The target is a core-binding (CB) domain-containing protein from Peribacillus simplex, and the sequence used here may be just one domain of it. The site is a mostly helical surface with hydrophobic, polar and charged side chains.

Target sequence: MFIKDLLKEFTFDLQIKNYSKRTIETYNYNVGQLINFLETHHDISDVEDVSSLHIKKFIQYQKEIGNKPNYINTIIKSLRAFYSYLVNEEYVSLNALAKIKLLKEDKIVIKTFTDKIASMWQSTLNRRFFMLIKSAGIRPVNFLSLVQG

Starting binder, a 72-residue minibinder with three helices: PSEVEKLFEEISELIEELKKEAGPELAEALYKILRHLIRLSKIMSEEETIETAYAFIDFLKFAIKEYRERRQ

This is the structural model for those sequences.
């Protein structure tokens, strides 16, 4: 089966589960980057021809074009969700993402980003958002950890 | 749609844009916060809801910009 057709089935399944249009577009965009890489660099369009080695080459390609670990990790997470769907629906017997680890992220950039966010929280407007986070039952330190990635 | 509803829609769109940069875990937390704001808007004044929504939007725009700079 063609990977692009399976992506359409995956996005339809997300629609049934009441995911937002924007969330579905994000999965479609990230999985679409893998599909484009496989077609252009390996002449692969059938899901049965994709191995974990191809996923590793895709990650290497993402590094080579200058994408940072944080961004590449968002793509890997989307691919994990897609391949979980493919395995659960029995389109593939092996999960090509099963042994793919997230990349180590640059902590120095994350620290500077957190300092900028902390500075923004001193204003009255950003204080309202901070209070909203607390009222939602989310501890600010846990939220900042998520932002750091 | 009402002014408040337009702001909630903008927040949802910005969360999706940030998800492309930062991944699904942060986006899930932000959607939880948005759902909470929607619930609170039923007992908050319209003015407080709008101000809180703008604060949420300001954070999202800032975060998207910073994540894109990290990508480049």
């Amino acid at each position: 089966m063609f990977i692009k057709d399976l992506l359409k089935e995956f996005t339809f399944d997300l629609q049934i589960k009441n995911y937002s249009k924007r969330t579905i577009e994000t999965y479609n965009y990230n999985v679409g980057q893998l599909i484009n890489f496989l077609e252009t660099h390996h002449d692969i369009s059938d899901v049965e021809d994709v191995s974990s080695l191809h996923i590793k080459k895709f990650i290497q390609y993402q590094k080579e074009i200058g994408n940072k670990p944080n961004y590449i990790n968002t793509i890997i997470k989307s691919l994990r969700a897609f391949y979980s769907y493919l395995v659960n629906e029995e389109y593939v017997s092996l999960n090509a993402l099963a042994k793919i680890k997230l990349l180590k992220e640059d902590k120095i950039v994350i620290k500077t980003f957190t300092d900028k966010i902390a500075s923004m929280w001193q204003s009255t407007l950003n204080r309202r958002f901070f209070m909203l986070i607390k009222s939602a039952g989310i501890r600010p330190v846990n939220f900042l950890s998520l932002v750091q990635g | 749609p009402s002014e408040v509803e337009k702001l909630f829609e903008e927040i949802s769109e910005l969360i999706e844009e940030l998800k492309k940069e930062a991944g699904p875990e942060l986006a899930e937390a932000l959607y939880k916060i948005l759902r909470h704001l929607i619930r609170l808007s039923k007992i908050m004044s319209e003015e407080e809801t709008i101000e809180t929504a703008y604060a949420f939007i300001d954070f999202l725009k800032f975060a998207i910009k910073e994540y894109r700079e990290r990508r480049q």

All structures and outcomes here are computed, so "stronger" and "weaker" describe predicted interfaces that have not been tested experimentally. Each design adds mutations to the incumbent, the best binder so far, and is compared with it. The starting binder has no reliable placement on the target, so its residues have no contacts to report while it is the incumbent.

The first design changes Glu16 to Asp in helix 1, plus Glu51 to Leu and Phe59 to Arg in helix 3. The modelled interaction gets weaker, and the binder remains unplaced. Replacing an aromatic ring with a charge may cost hydrophobic surface, but no contacts confirm this.

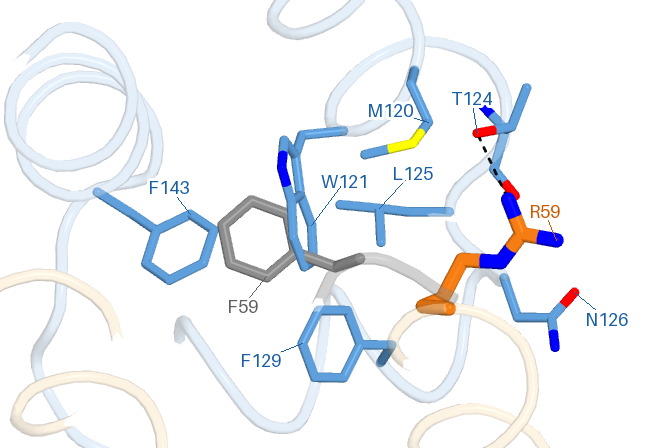
Phe59 to Arg near target Met120, Phe129 and Phe143, with the old side chain gray, the new one orange and target residues blue. Only one of the repeated predictions is pictured each time, with dashes for its possible hydrogen bonds; the text follows the consensus of the predictions, so the two can differ.

Next come Tyr31 to Arg in helix 2 and Ala55 to Ser in helix 3. Predicted strength stays about the same. This design does settle on the target, with Ser55 lying against target Phe129 and hydrogen bonding to its backbone, while Arg31 finds no lasting partner.

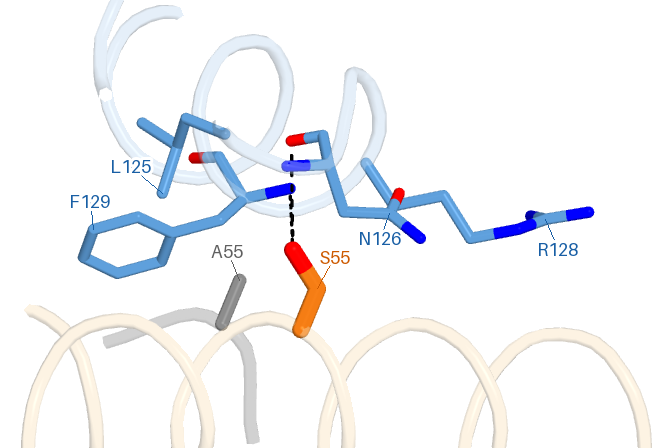
Ala55 to Ser beside target Asn126, Arg128 and Phe129.

Another design combines Glu16 to Pro, Phe59 to Tyr and Phe62 to Asp, the last also in helix 3. The result is a weaker modelled interaction with no dependable placement. Proline lacks the backbone NH that a helix uses, so it could be disturbing helix 1, though either phenylalanine mutation may contribute.

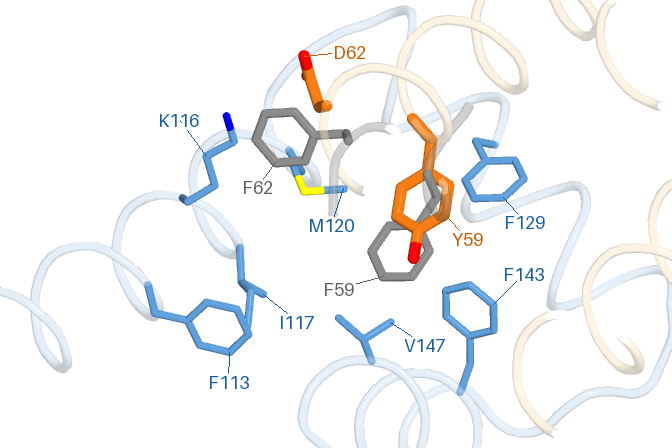
Phe59 to Tyr and Phe62 to Asp near target Phe113, Met120 and Phe129.

Asp58 to Ser, Glu66 to Phe and Arg70 to Glu all fall along helix 3. They leave the modelled interaction essentially unchanged. The binder's position is still uncertain, so there are no contacts to interpret.

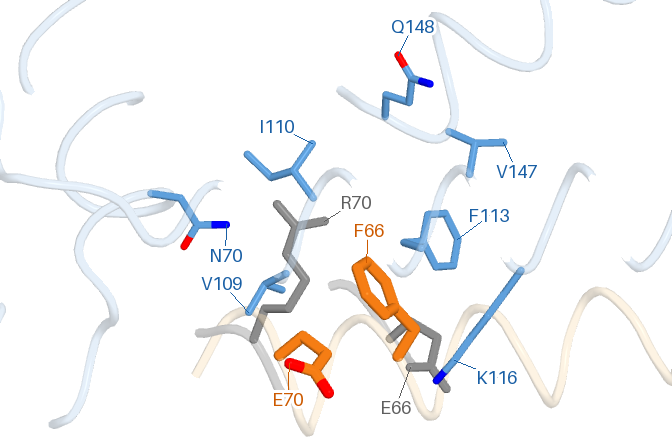
Arg70 to Glu and Glu66 to Phe near target Val109, Phe113 and Lys116.

Lys20 to Gln, Lys32 to Ala and Phe56 to Leu put one mutation in each helix, in that order. Here the predicted interaction weakens, again without a clear placement. Leucine may fill less space than the ring it replaces, but its effect is not isolated.

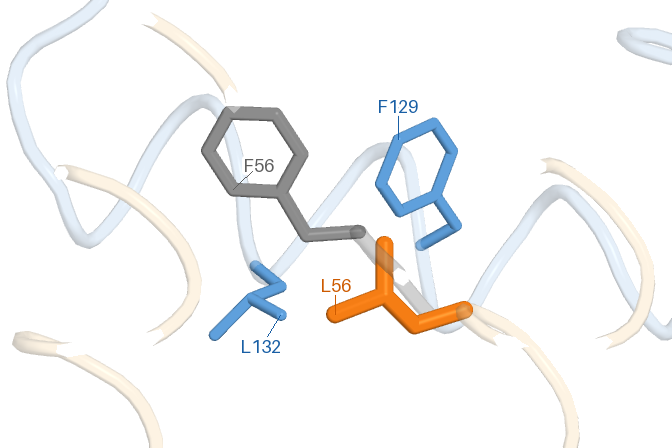
Phe56 to Leu beside target Phe129 and Leu132.

Glu16 to Asp is then paired with Arg71 to Asn, at the end of helix 3. Modelled strength hardly moves. Neither new residue keeps hold of the target, which fits the neutral result.

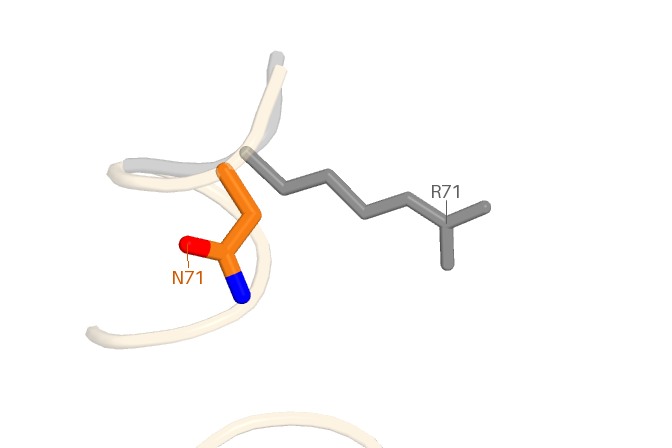
Arg71 to Asn, with the old binder overlaid on the new pose and no target residue close enough to draw.

The next design makes Lys20 to Arg, Leu30 to Phe in helix 2, and Glu66 to Ala. It comes out level with the incumbent in predicted strength. Phe30 meets target Phe143 and Ala66 meets target Phe113, while Arg20 stays free. These hydrophobic pairings look sensible but bring no net gain.

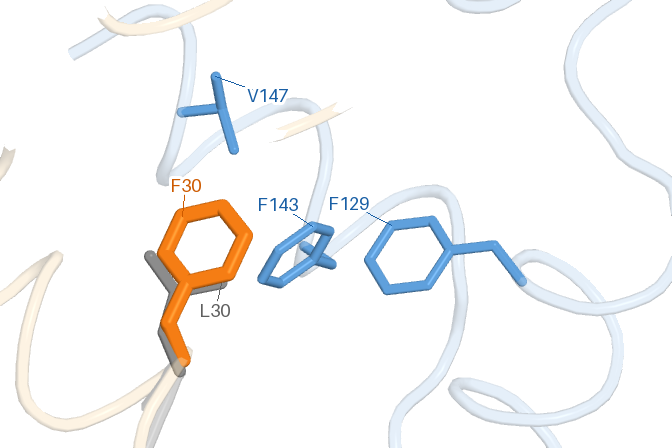
Leu30 to Phe near target Phe129, Phe143 and Val147, with the old binder overlaid on the new pose.

Ala22 to Gln, at the end of helix 1, comes with Glu51 to Asp and Tyr67 to Phe in helix 3. The modelled interaction is no stronger or weaker to speak of. Asp51 forms a salt bridge with target Arg128, Phe67 rests against target Phe113, and Gln22 has no stable contact.

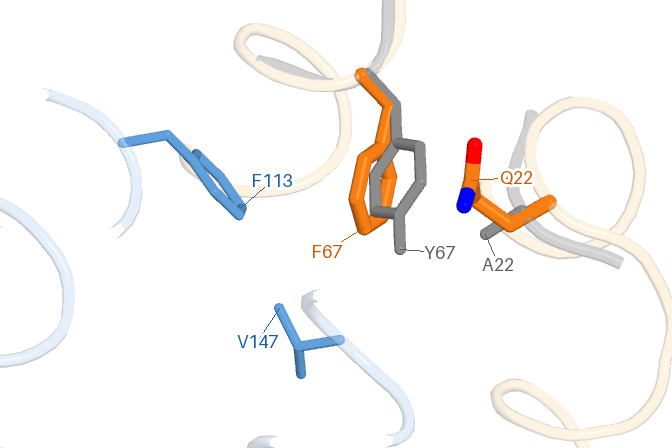
Tyr67 to Phe and Ala22 to Gln, with target Phe113 and Val147 drawn and the old binder overlaid on the new pose.

Now take Ala22 to Leu, Gly23 to Asp in the following loop, and Ala55 to Glu. Again the predicted interaction holds steady. Only Glu55 engages the target, touching Asn126, forming a salt bridge with Arg128 and hydrogen bonding to the backbone from Arg127 to Phe129. Burying a charge costs hydration, which may offset these bonds.

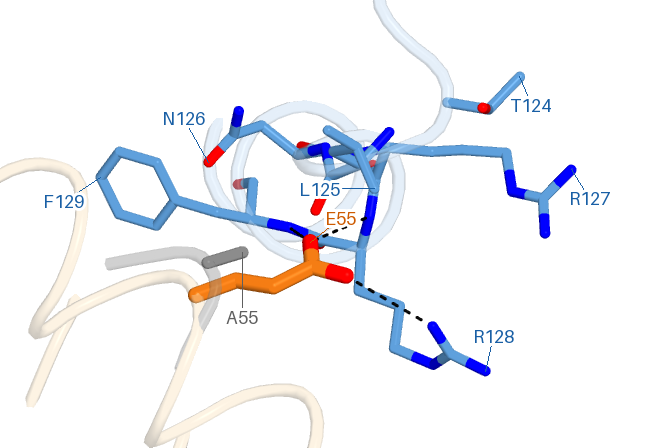
Ala55 to Glu among target Asn126, Arg127, Arg128 and Phe129.

Glu51 to Asp returns, this time with Phe56 to Asn and Phe62 to Asn. The modelled interaction loses strength, and the binder has no settled position. Asp51 was tolerated earlier, so trading two rings for small polar groups is the likelier cause.

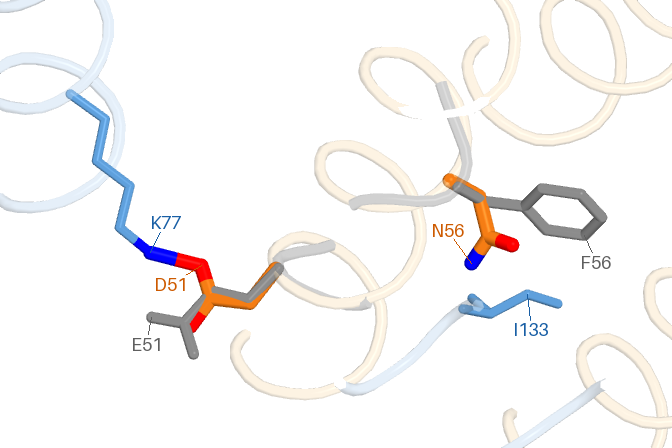
Phe56 to Asn and Glu51 to Asp with target Lys77 and Ile133, the old binder overlaid on the new pose.

Leu30 to Phe, Ala55 to Leu and Phe56 to Met keep all three positions hydrophobic. The prediction is a weaker interaction and no trustworthy placement. Every design so far that replaces Phe56 has lost ground, although leucine could also be a poor fit at 55.

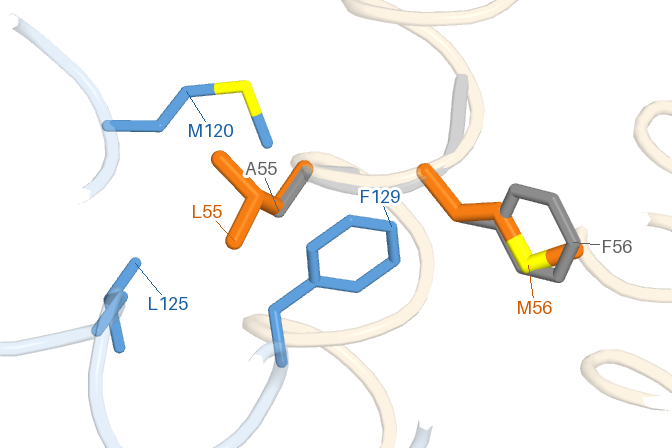
Ala55 to Leu and Phe56 to Met near target Met120, Leu125 and Phe129, with the old binder overlaid on the new pose.

Phe62 to Gln and Glu66 to Ile sit one turn apart on helix 3. The modelled interaction gets stronger, and this design becomes the incumbent. Gln62 lies along target Met120 and Thr124, while Ile66 nestles among target Phe113, Lys116, Ile117 and Met120. A branched hydrocarbon plausibly suits that largely greasy patch better than a carboxylate. Phe and Ala at 66 gave no gain in other combinations, so shape or the pairing with Gln62 may matter too.

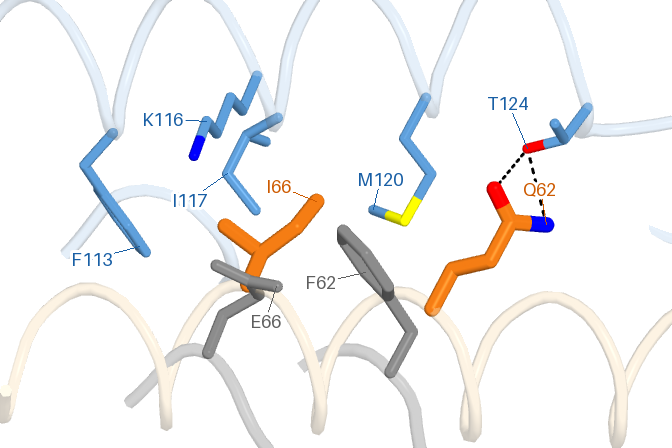
Glu66 to Ile and Phe62 to Gln against target Phe113, Lys116, Ile117, Met120 and Thr124.

On this new incumbent come Glu16 to Asp and, in helix 2, Ala29 to Thr and Lys32 to His. Ala29 only grazes target Ile138 and Leu146, and the other two have no steady contact. The predicted interaction strengthens, so all three are carried forward. Thr29 sits against target Phe143 and Leu146, His32 hydrogen bonds to the backbone of target Ala136, and Asp16 just brushes target Arg22. The helix 2 pair probably matters most, since Asp16 did not help earlier designs.

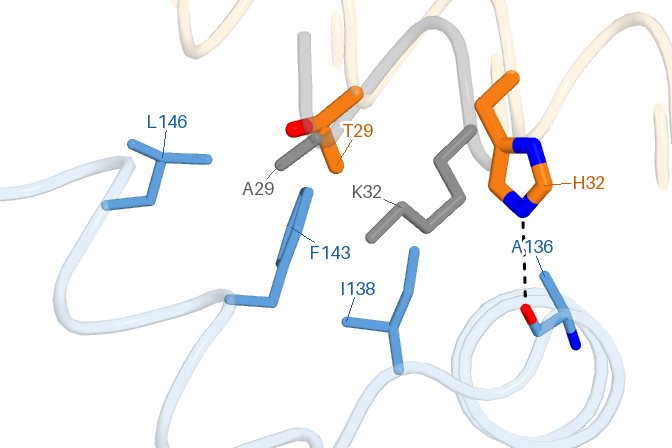
Ala29 to Thr and Lys32 to His near target Ala136, Ile138, Phe143 and Leu146.

The following design makes Tyr31 to Arg, Ile33 to Val and Tyr67 to Phe. Tyr31 skims target Arg22, Ile33 in helix 2 contacts target Leu132, Ile138 and Phe143, and Tyr67 touches target Phe113 while hydrogen bonding to the backbone of Val147. Together the mutations weaken the modelled interaction. Val33 reaches target Leu132 and Ile133 but loses Ile138 and Phe143, and binder Thr29 also slips off Phe143. Arg31 makes no lasting contact, and Phe67 drops the hydrogen bond. Both appeared in neutral designs before, so the shorter valine is the main suspect.

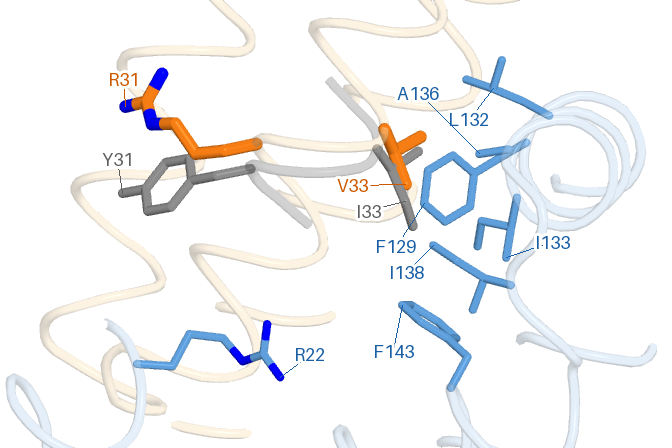
Ile33 to Val and Tyr31 to Arg with target Arg22, Leu132, Ile138 and Phe143.

Lys19 to Glu in helix 1 and Glu25 to Arg in helix 2 accompany another try of Tyr67 to Phe. Lys19 lightly touches target Arg22 and Thr26, Glu25 leans on target Leu146, and Tyr67 has the contacts just described. Predicted strength is about unchanged. Glu19 meets target Arg22 and hydrogen bonds to the backbone of Thr23, Arg25 keeps Leu146, and Phe67 touches Phe113 and Val147. The tyrosine's hydrogen bond seems dispensable here, unless the other mutations compensate.

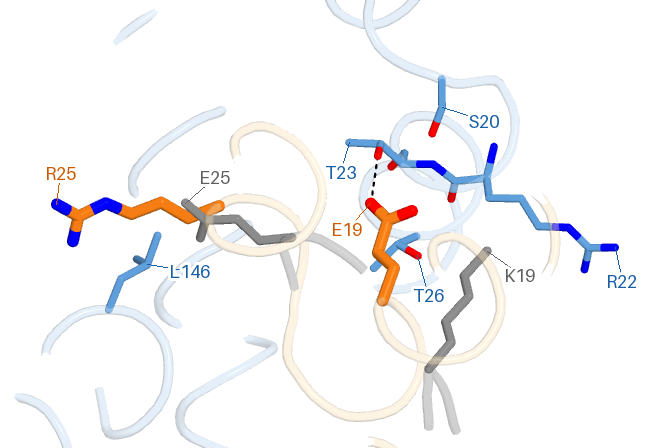
Lys19 to Glu and Glu25 to Arg near target Arg22, Thr23, Thr26 and Leu146.

Then come Leu37 to Ile, Glu48 to Gln and Tyr67 to Lys. Leu37 in helix 2 contacts target Leu132, Glu48 in helix 3 grazes target Arg128, and Tyr67 engages target Phe113 and Val147. The modelled interaction becomes much weaker, and the binder loses its defined position. Lysine removes the ring that Phe67 preserved, a plausible cause, though isoleucine's different branching may also fit badly at 37.

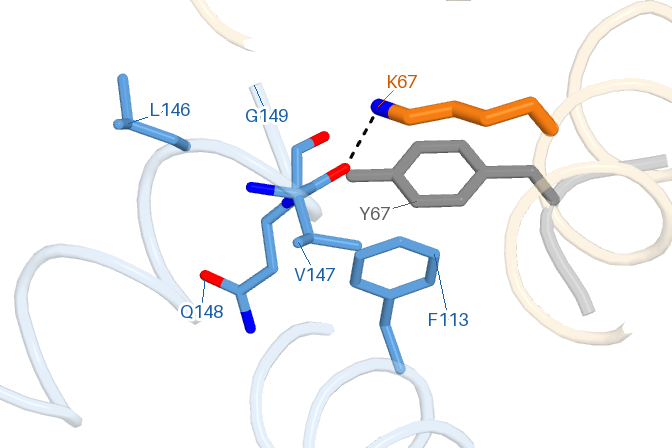
Tyr67 to Lys near target Phe113, Leu146 and Val147.

Glu25 to Asp, Glu48 to Pro and Phe56 to Tyr alter residues that respectively touch target Leu146, brush Arg128, and contact Phe129 and Leu132. Predicted strength falls sharply, with no reliable placement left. A hydroxyl at 56 may be unwelcome between hydrophobic partners, and proline may distort helix 3, but the effects cannot be separated.

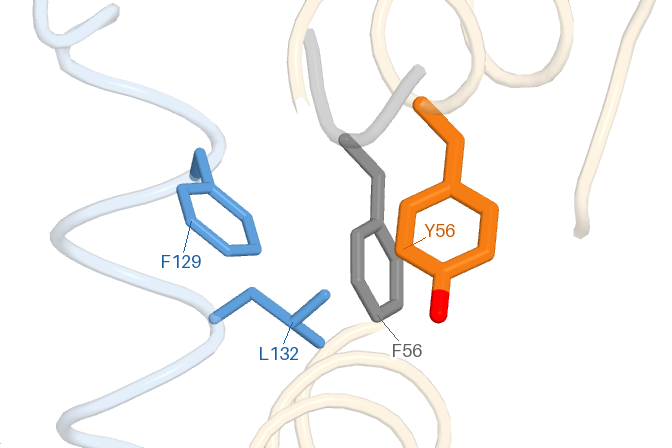
Phe56 to Tyr beside target Phe129 and Leu132, with the variant overlaid on the earlier design's pose.

Lys19 to Glu is next combined with Glu48 to Tyr and Glu51 to Leu. Lys19 skims target Arg22 and Thr26, while Glu48 grazes target Arg128 and Glu51 rests against it. The modelled interaction stays much as it was. Glu19 and Tyr48 make only light contacts and Leu51 still lies against Arg128, so neither original glutamate appears essential in this setting.

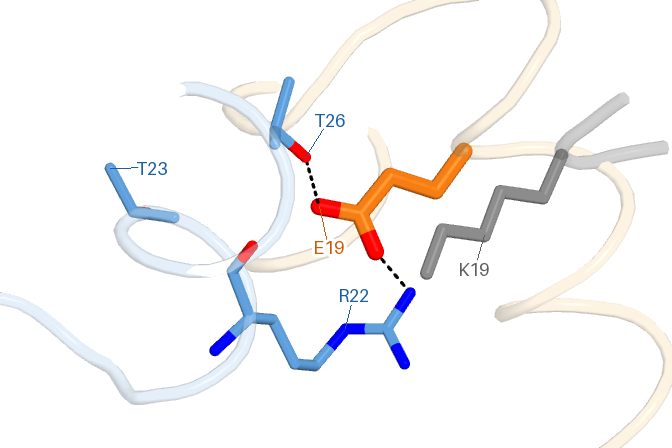
Lys19 to Glu near target Arg22, Thr23 and Thr26.

Lys19 to Glu also joins Thr52 to Asp and Ala55 to Ser, both in helix 3. Lys19 has the same light contacts, Thr52 touches target Arg128 and Leu132, and Ala55 touches target Asn126. The modelled interaction gets much stronger, and this design takes over as incumbent. Asp52 forms a salt bridge with target Arg128, Ser55 contacts Arg128 and Phe129 and hydrogen bonds to the latter's backbone, and Glu19 merely brushes target Thr23. Elsewhere, binder Asp58 gains a salt bridge with target Arg127, His32 reaches Ile138 and Ile33 reaches Phe129. Glu19 and Ser55 each appeared in neutral designs, so Asp52, perhaps cooperating with Ser55, is the likeliest driver.

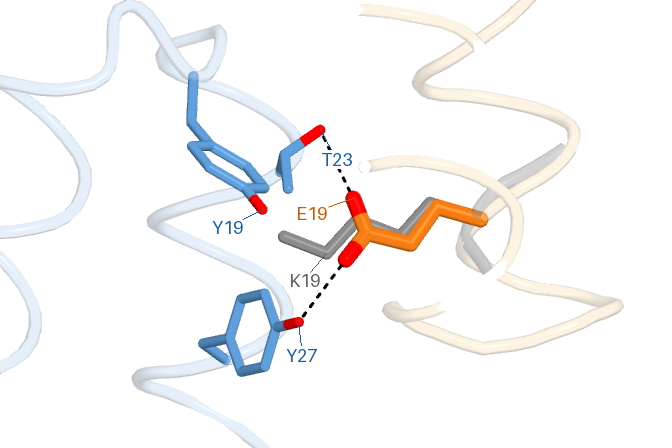
Lys19 to Glu near target Tyr19, Thr23 and Tyr27, with the old binder overlaid on the new pose.

That last design is the best overall, with a confidently modelled interface and a predicted interaction far stronger than at the start. It carries Asp16, Glu19, Thr29, His32, Asp52, Ser55, Gln62 and Ile66.

Final binder: PSEVEKLFEEISELIDELEKEAGPELAETLYHILRHLIRLSKIMSEEETIEDAYSFIDFLKQAIKIYRERRQ

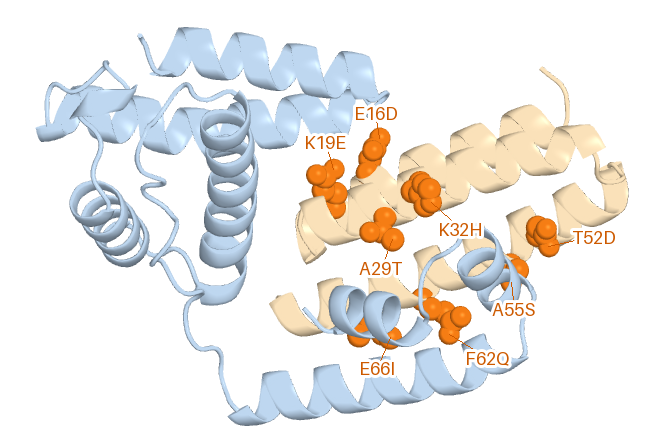
The final complex, with the target pale blue, the binder pale orange and the mutated side chains as orange spheres.

The predictions favor a binder that covers the target's hydrophobic surface with helices 2 and 3. On helix 2, Leu26, Thr29, Leu30, Ile33 and Leu37 supply nonpolar bulk for target Phe129, Leu132, Ile138, Phe143 and Leu146. On helix 3, Phe56 and Phe59 meet target Phe129, Gln62 lies on Met120, and Ile66 and an aromatic ring at 67 cover Phe113.

Around that core, the favored residues are polar and matched to their partners. Acids at binder 52 and 58 pair with target Arg128 and Arg127, while Ser55, His32 and His36 hydrogen bond to the target's backbone. Glu69 and Arg70 add salt bridges to target Lys116 and Glu105.

The modelled losses argue against replacing Phe56 or Phe59, shortening Ile33, putting lysine at 67 or introducing proline into the helices. Each of those changes came with other mutations, so they are cautions rather than proven causes.